# Designing a minibinder against Prosthecochloris acylphosphatase

The target is acylphosphatase from Prosthecochloris: MNRQLRLFVEGKVQGVGYRMFIYRQALLLDLEGYVRNLPDGRVEIFATGEDETLEKLVNMARKGPPAAKVSSLSRNEEHYTGRFGGFRVEA

The starting binder: KKIRRETVKIFLLEILEYLADYLKDKNEKLYKKVEKLLKKVKGADEKTDIKELFKEIVEIIEEILKVDNSEELKERVKEFYEFYDFVEDNEID

All structures here are computed, and each verdict on binding is a prediction from a modelled interface score, not a measurement.

## Around the target's Y23

Binder T7, in helix 1, rests against target Y23 and V89. What does T7K do?

Prediction: Binding is much weaker, and the model cannot place the candidate reliably. Lysine may be too long here, or its positive charge may be repelled by the target's nearby R88.

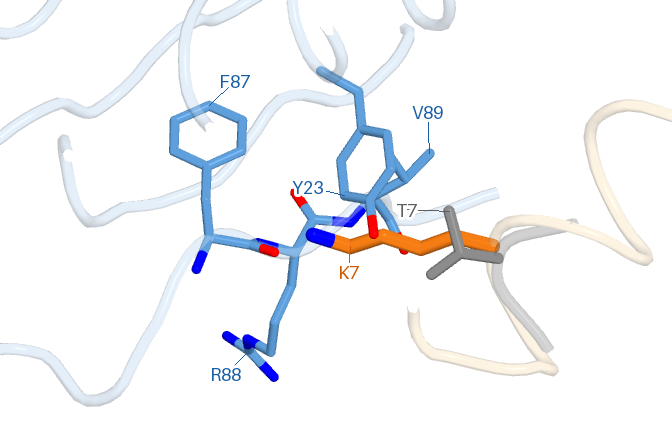
T7K laid onto the earlier pose near target Y23, R88 and V89, with the old side chain gray, the new one orange and target residues blue. Only one of the repeated predictions is pictured each time, with dashes for its possible hydrogen bonds; the text goes by what most predictions agree on, which may be fewer bonds.

In binder helix 4, F86 lies against target R24, L27 and L28. How does F86W fare?

Prediction: The modelled interface deteriorates sharply. Tryptophan reaches target Y23 but leaves L28, and binder K1 loses its hydrogen bond to the target L27 backbone. The larger ring probably fits this patch poorly.

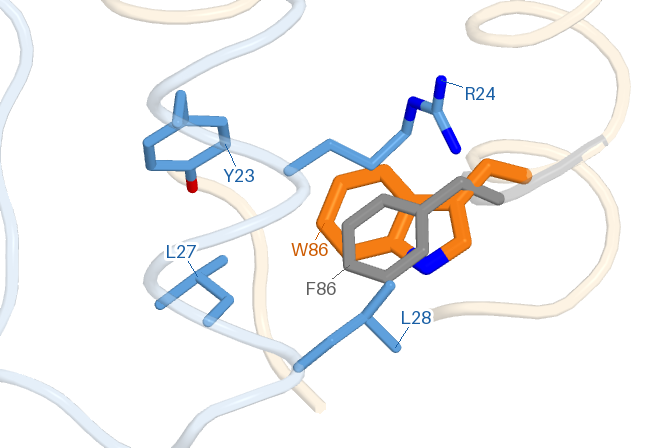
F86W with target Y23, R24, L27 and L28.

Binder F83, also in helix 4, contacts target M20 and Y23. What follows from F83Y?

Prediction: Binding is reduced. Tyrosine keeps those partners and adds target R24, so the contacts alone do not explain the loss. Burying its hydroxyl may be costly.

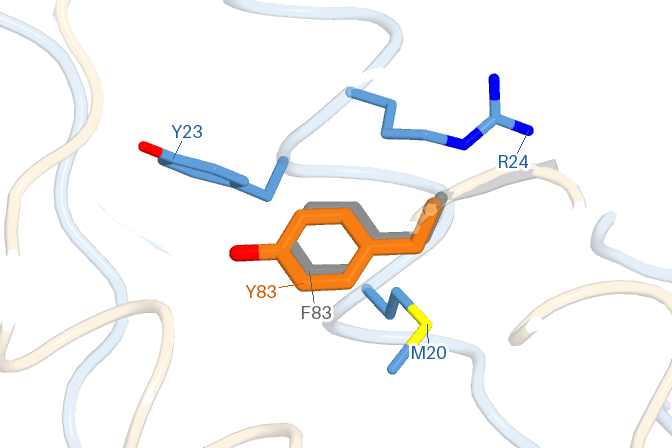
F83Y with target M20, Y23 and R24.

Binder R4, in strand 1, only grazes target Y23 and R88. What happens with R4D?

Prediction: Binding is stronger, and this candidate becomes the current lead. The backbone of D4 hydrogen-bonds to target Y23, while binder K1 gains target L28 and binder R76 loses target A67. Removing a positive charge near R88 plausibly relieves repulsion.

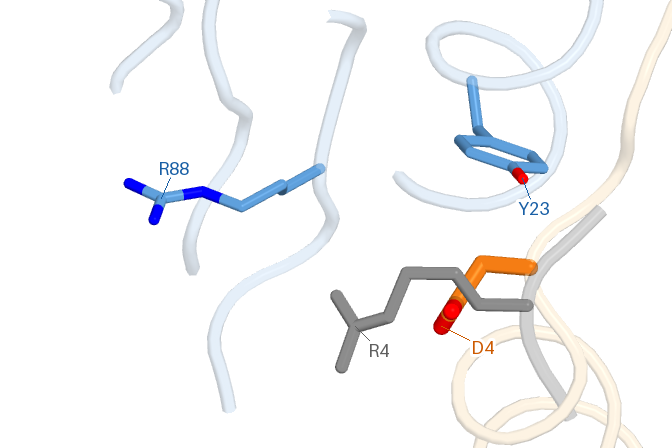
R4D with target Y23 and R88.

## Target residues G15 to M20

Binder R76, in helix 4, touches target V16 and hydrogen-bonds to the G15 backbone. What is the effect of R76F?

Prediction: The candidate is inferior to the current lead by the score. Phenylalanine still meets V16, but its ring cannot donate the hydrogen bond, which likely accounts for the decline.

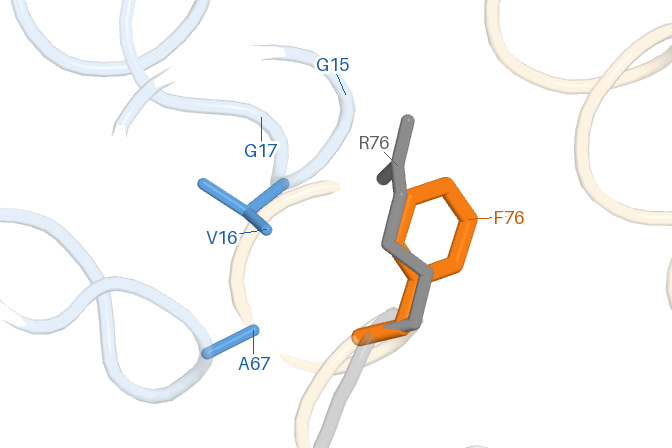
R76F with target G15, V16, G17 and A67.

Binder F11, in helix 1, sits among target R19, M20, Y23 and V89. How does F11L compare?

Prediction: Binding is essentially unchanged, so F11 stays. Leucine reaches the same residues, and binder T7 gains a hydrogen bond to the target V89 backbone. Hydrophobic packing seems to matter more here than aromaticity.

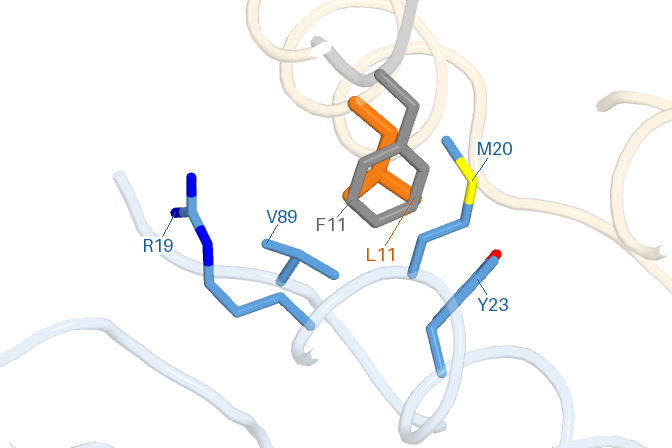
F11L with target R19, M20, Y23 and V89.

Further along helix 1, binder E14 forms a salt bridge with target R19. What does E14D do?

Prediction: The change is tolerated, without a gain, and E14 is kept. Aspartate preserves the salt bridge, perhaps because the flexible arginine can meet a shorter acid.

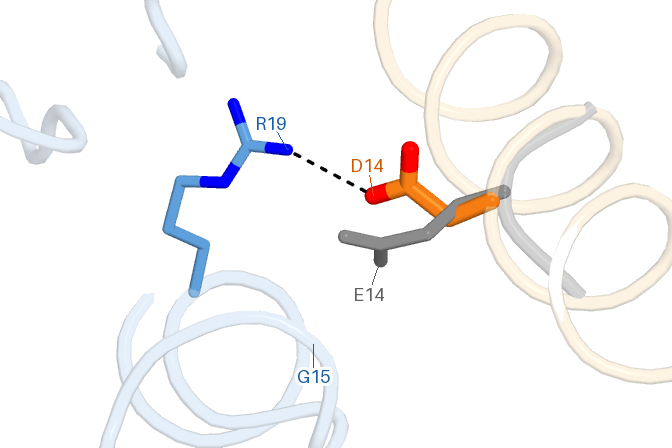
E14D with target G15 and R19.

## The target strand at R88 and V89

The current lead still has T7 against target Y23 and V89. What about T7W?

Prediction: The change is severely damaging, and no dependable binding arrangement emerges. Together with the lysine result, this suggests little room for a large side chain.

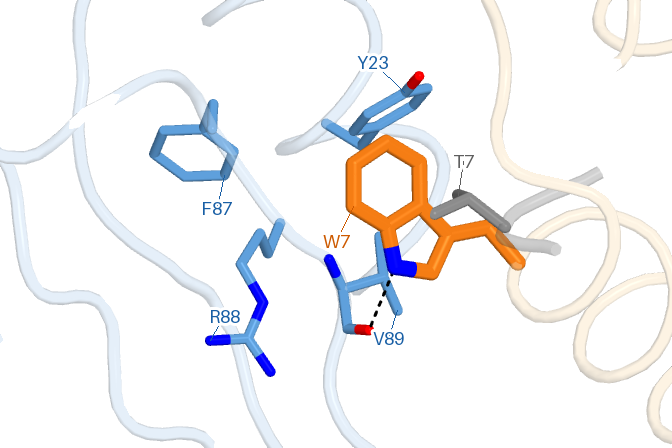
T7W with target Y23, F87, R88 and V89.

With binder T7 again starting against target Y23 and V89, how does T7D fare?

Prediction: Binding is improved, and the current lead now carries R4D+T7D. D7 keeps threonine's partners, hydrogen-bonds to Y23 and forms a salt bridge with target R88. Binder D4 trades its hydrogen bond to Y23 for its own salt bridge with R88, and binder I10 gains contact with V89. Aspartate appears small enough to fit while complementing the arginine's charge.

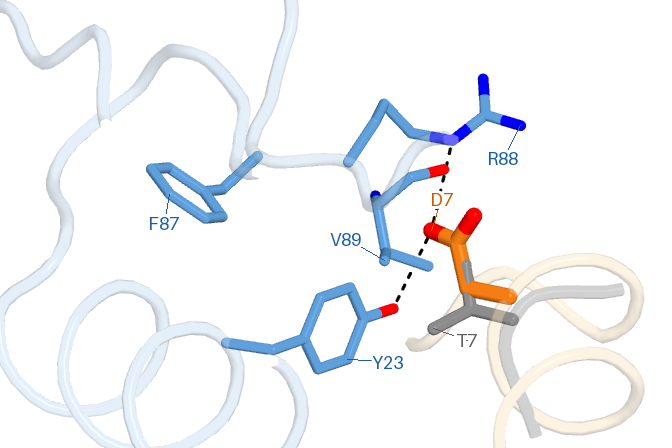
T7D with target Y23, F87, R88 and V89.

## Along binder helix 4

Binder E75 touches A67 in a target loop. What comes of E75K?

Prediction: The candidate is about level with the current lead, which keeps E75. Lysine contacts target P66 as well as A67. Both are uncharged, which may be why reversing the charge matters little.

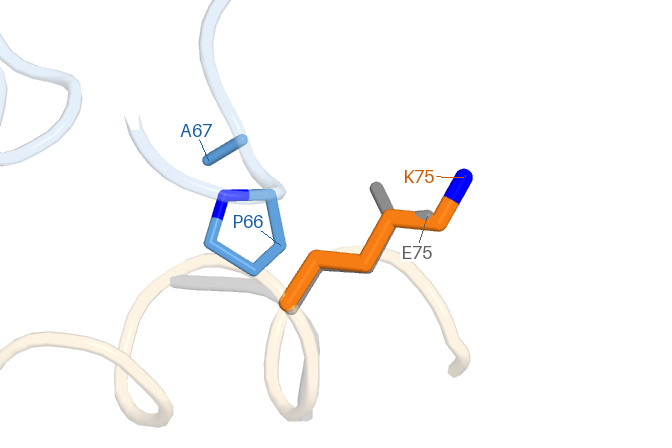
E75K with target P66 and A67.

Binder E88 has no consistent contact with the target. What does E88M do?

Prediction: Binding is unchanged, and the change is not adopted. Methionine finds no lasting partner either, so this position probably lies outside the interface.

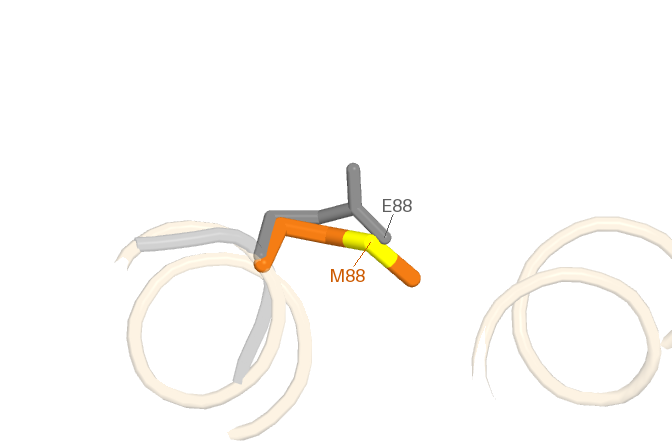
E88M, with no target residue near enough to be drawn.

## The binder's N-terminal segment

Binder D4 lies against target R88 and forms a salt bridge with it. What happens with D4S?

Prediction: The change is tolerated but brings no advantage, so D4 remains. Serine touches R88 without the salt bridge, and binder E75 loses target A67. With binder D7 present, another acid beside R88 seems dispensable.

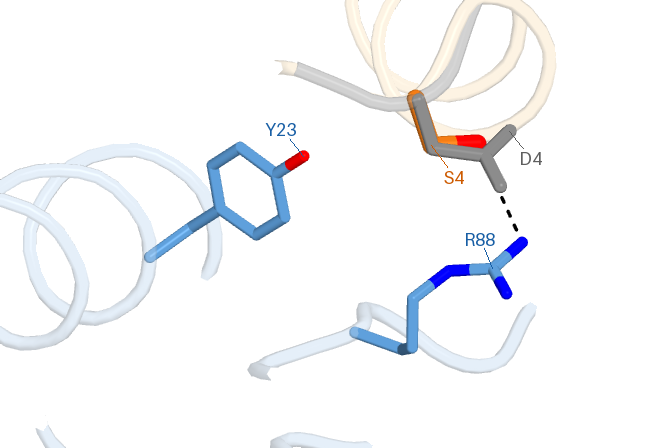
D4S with target Y23 and R88.

D4G removes the binder side chain paired with target R88 altogether. What is the result?

Prediction: Binding is again about the same, and the current lead stands. The glycine backbone hydrogen-bonds to target Y23, while neither position 4 nor binder D7 retains a salt bridge to R88. The earlier gain from R4D may therefore owe more to losing arginine than to adding an acid. Likewise, D7's value may extend beyond its salt bridge.

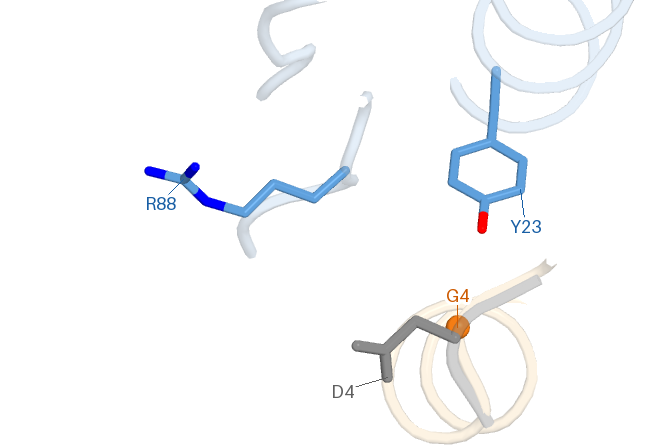
D4G with target Y23 and R88.

Binder K1, in the terminal loop, lies across target L27 and L28 and forms a salt bridge with target D30. How does K1Q compare?

Prediction: The candidate is far inferior by the score. Glutamine retains only L27, and a new salt bridge from binder E82 to target R24 does not compensate. Lysine likely suits this spot because its hydrocarbon stem covers the leucines while its charged tip reaches D30.

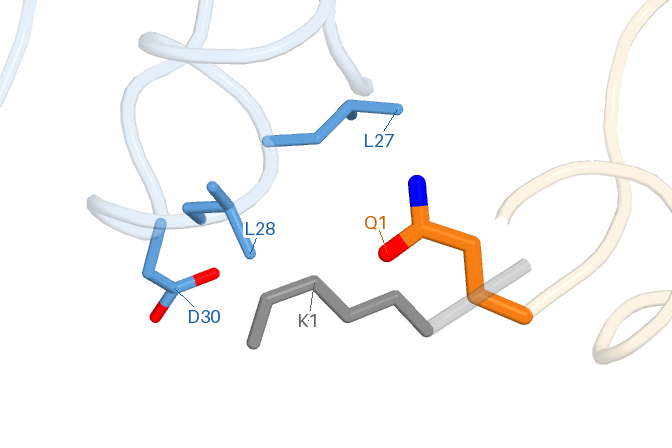
K1Q with target L27, L28 and D30.

Binder I3, in strand 1, rests on target Y23. What does I3K do?

Prediction: Binding is greatly reduced. The lysine lies against target R88 instead, bringing like charges together, and binder K1 loses target L27, L28 and D30. Repulsion may displace the whole N-terminal segment.

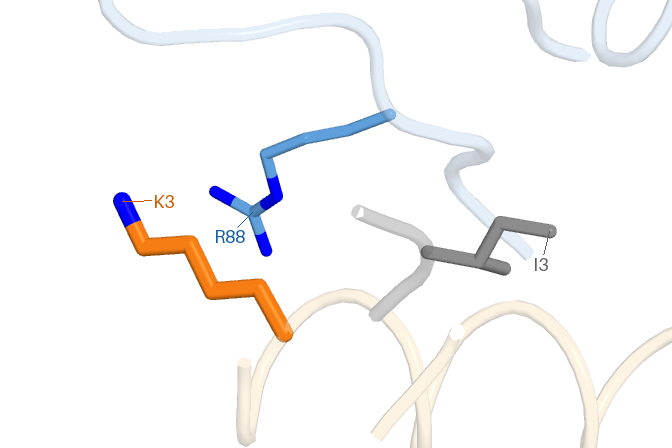
I3K with target R88, the old binder laid onto the new pose.

Starting again from binder I3 against target Y23, what follows from I3L?

Prediction: The modelled interface holds roughly steady, and I3 is retained. Leucine only brushes target Y23 and L27, suggesting that close packing here matters less than avoiding a positive charge.

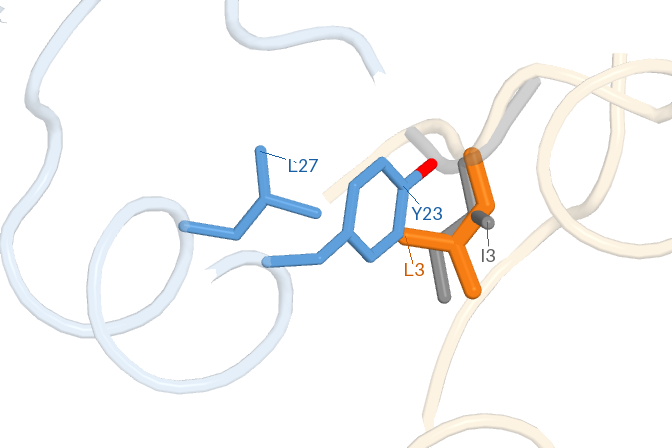
I3L with target Y23 and L27.

## What this target wants from a binder

The best design carries R4D+T7D. Its interface is modelled with confidence, and its predicted binding is much stronger than that of the starting binder.

Its sequence: KKIDREDVKIFLLEILEYLADYLKDKNEKLYKKVEKLLKKVKGADEKTDIKELFKEIVEIIEEILKVDNSEELKERVKEFYEFYDFVEDNEID

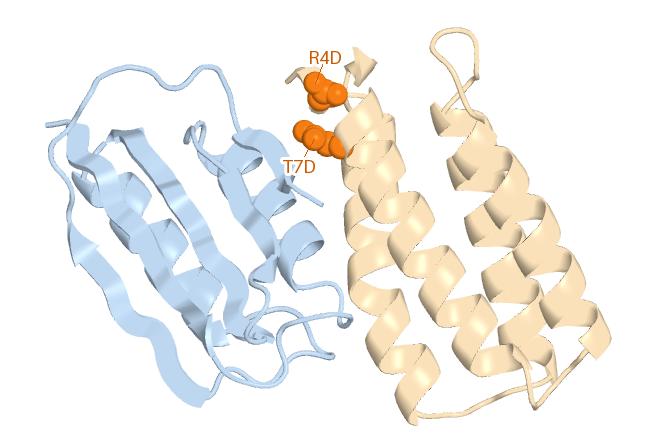
The final complex, with the target pale blue, the binder pale orange and the side chains that differ from the start as orange spheres.

The predictions favor hydrophobic cover for the target helix spanning R19 to L28. Binder position 11 accepts phenylalanine or leucine against target M20 and Y23. At binder 83 and 86, phenylalanine is preferred to tyrosine and tryptophan, respectively. Binder I10 against target V89, F80 against target M20, and E79 paired with target R24 also contribute contacts, though these positions are untested.

Among polar contacts, the predictions favor lysine at binder 1 for target D30, arginine at 76 for the target G15 backbone, and a compact aspartate at 7 beside target Y23 and R88. Either acid serves at binder 14 opposite target R19. With D7 in place, binder 4 can be aspartate, serine or glycine. Binder 3 accepts isoleucine or leucine, and 75 and 88 tolerate the changes tried.

Above all, the predictions favor keeping positive charge away from binder positions 3, 4 and 7, near target R88, and avoiding bulky side chains at 7.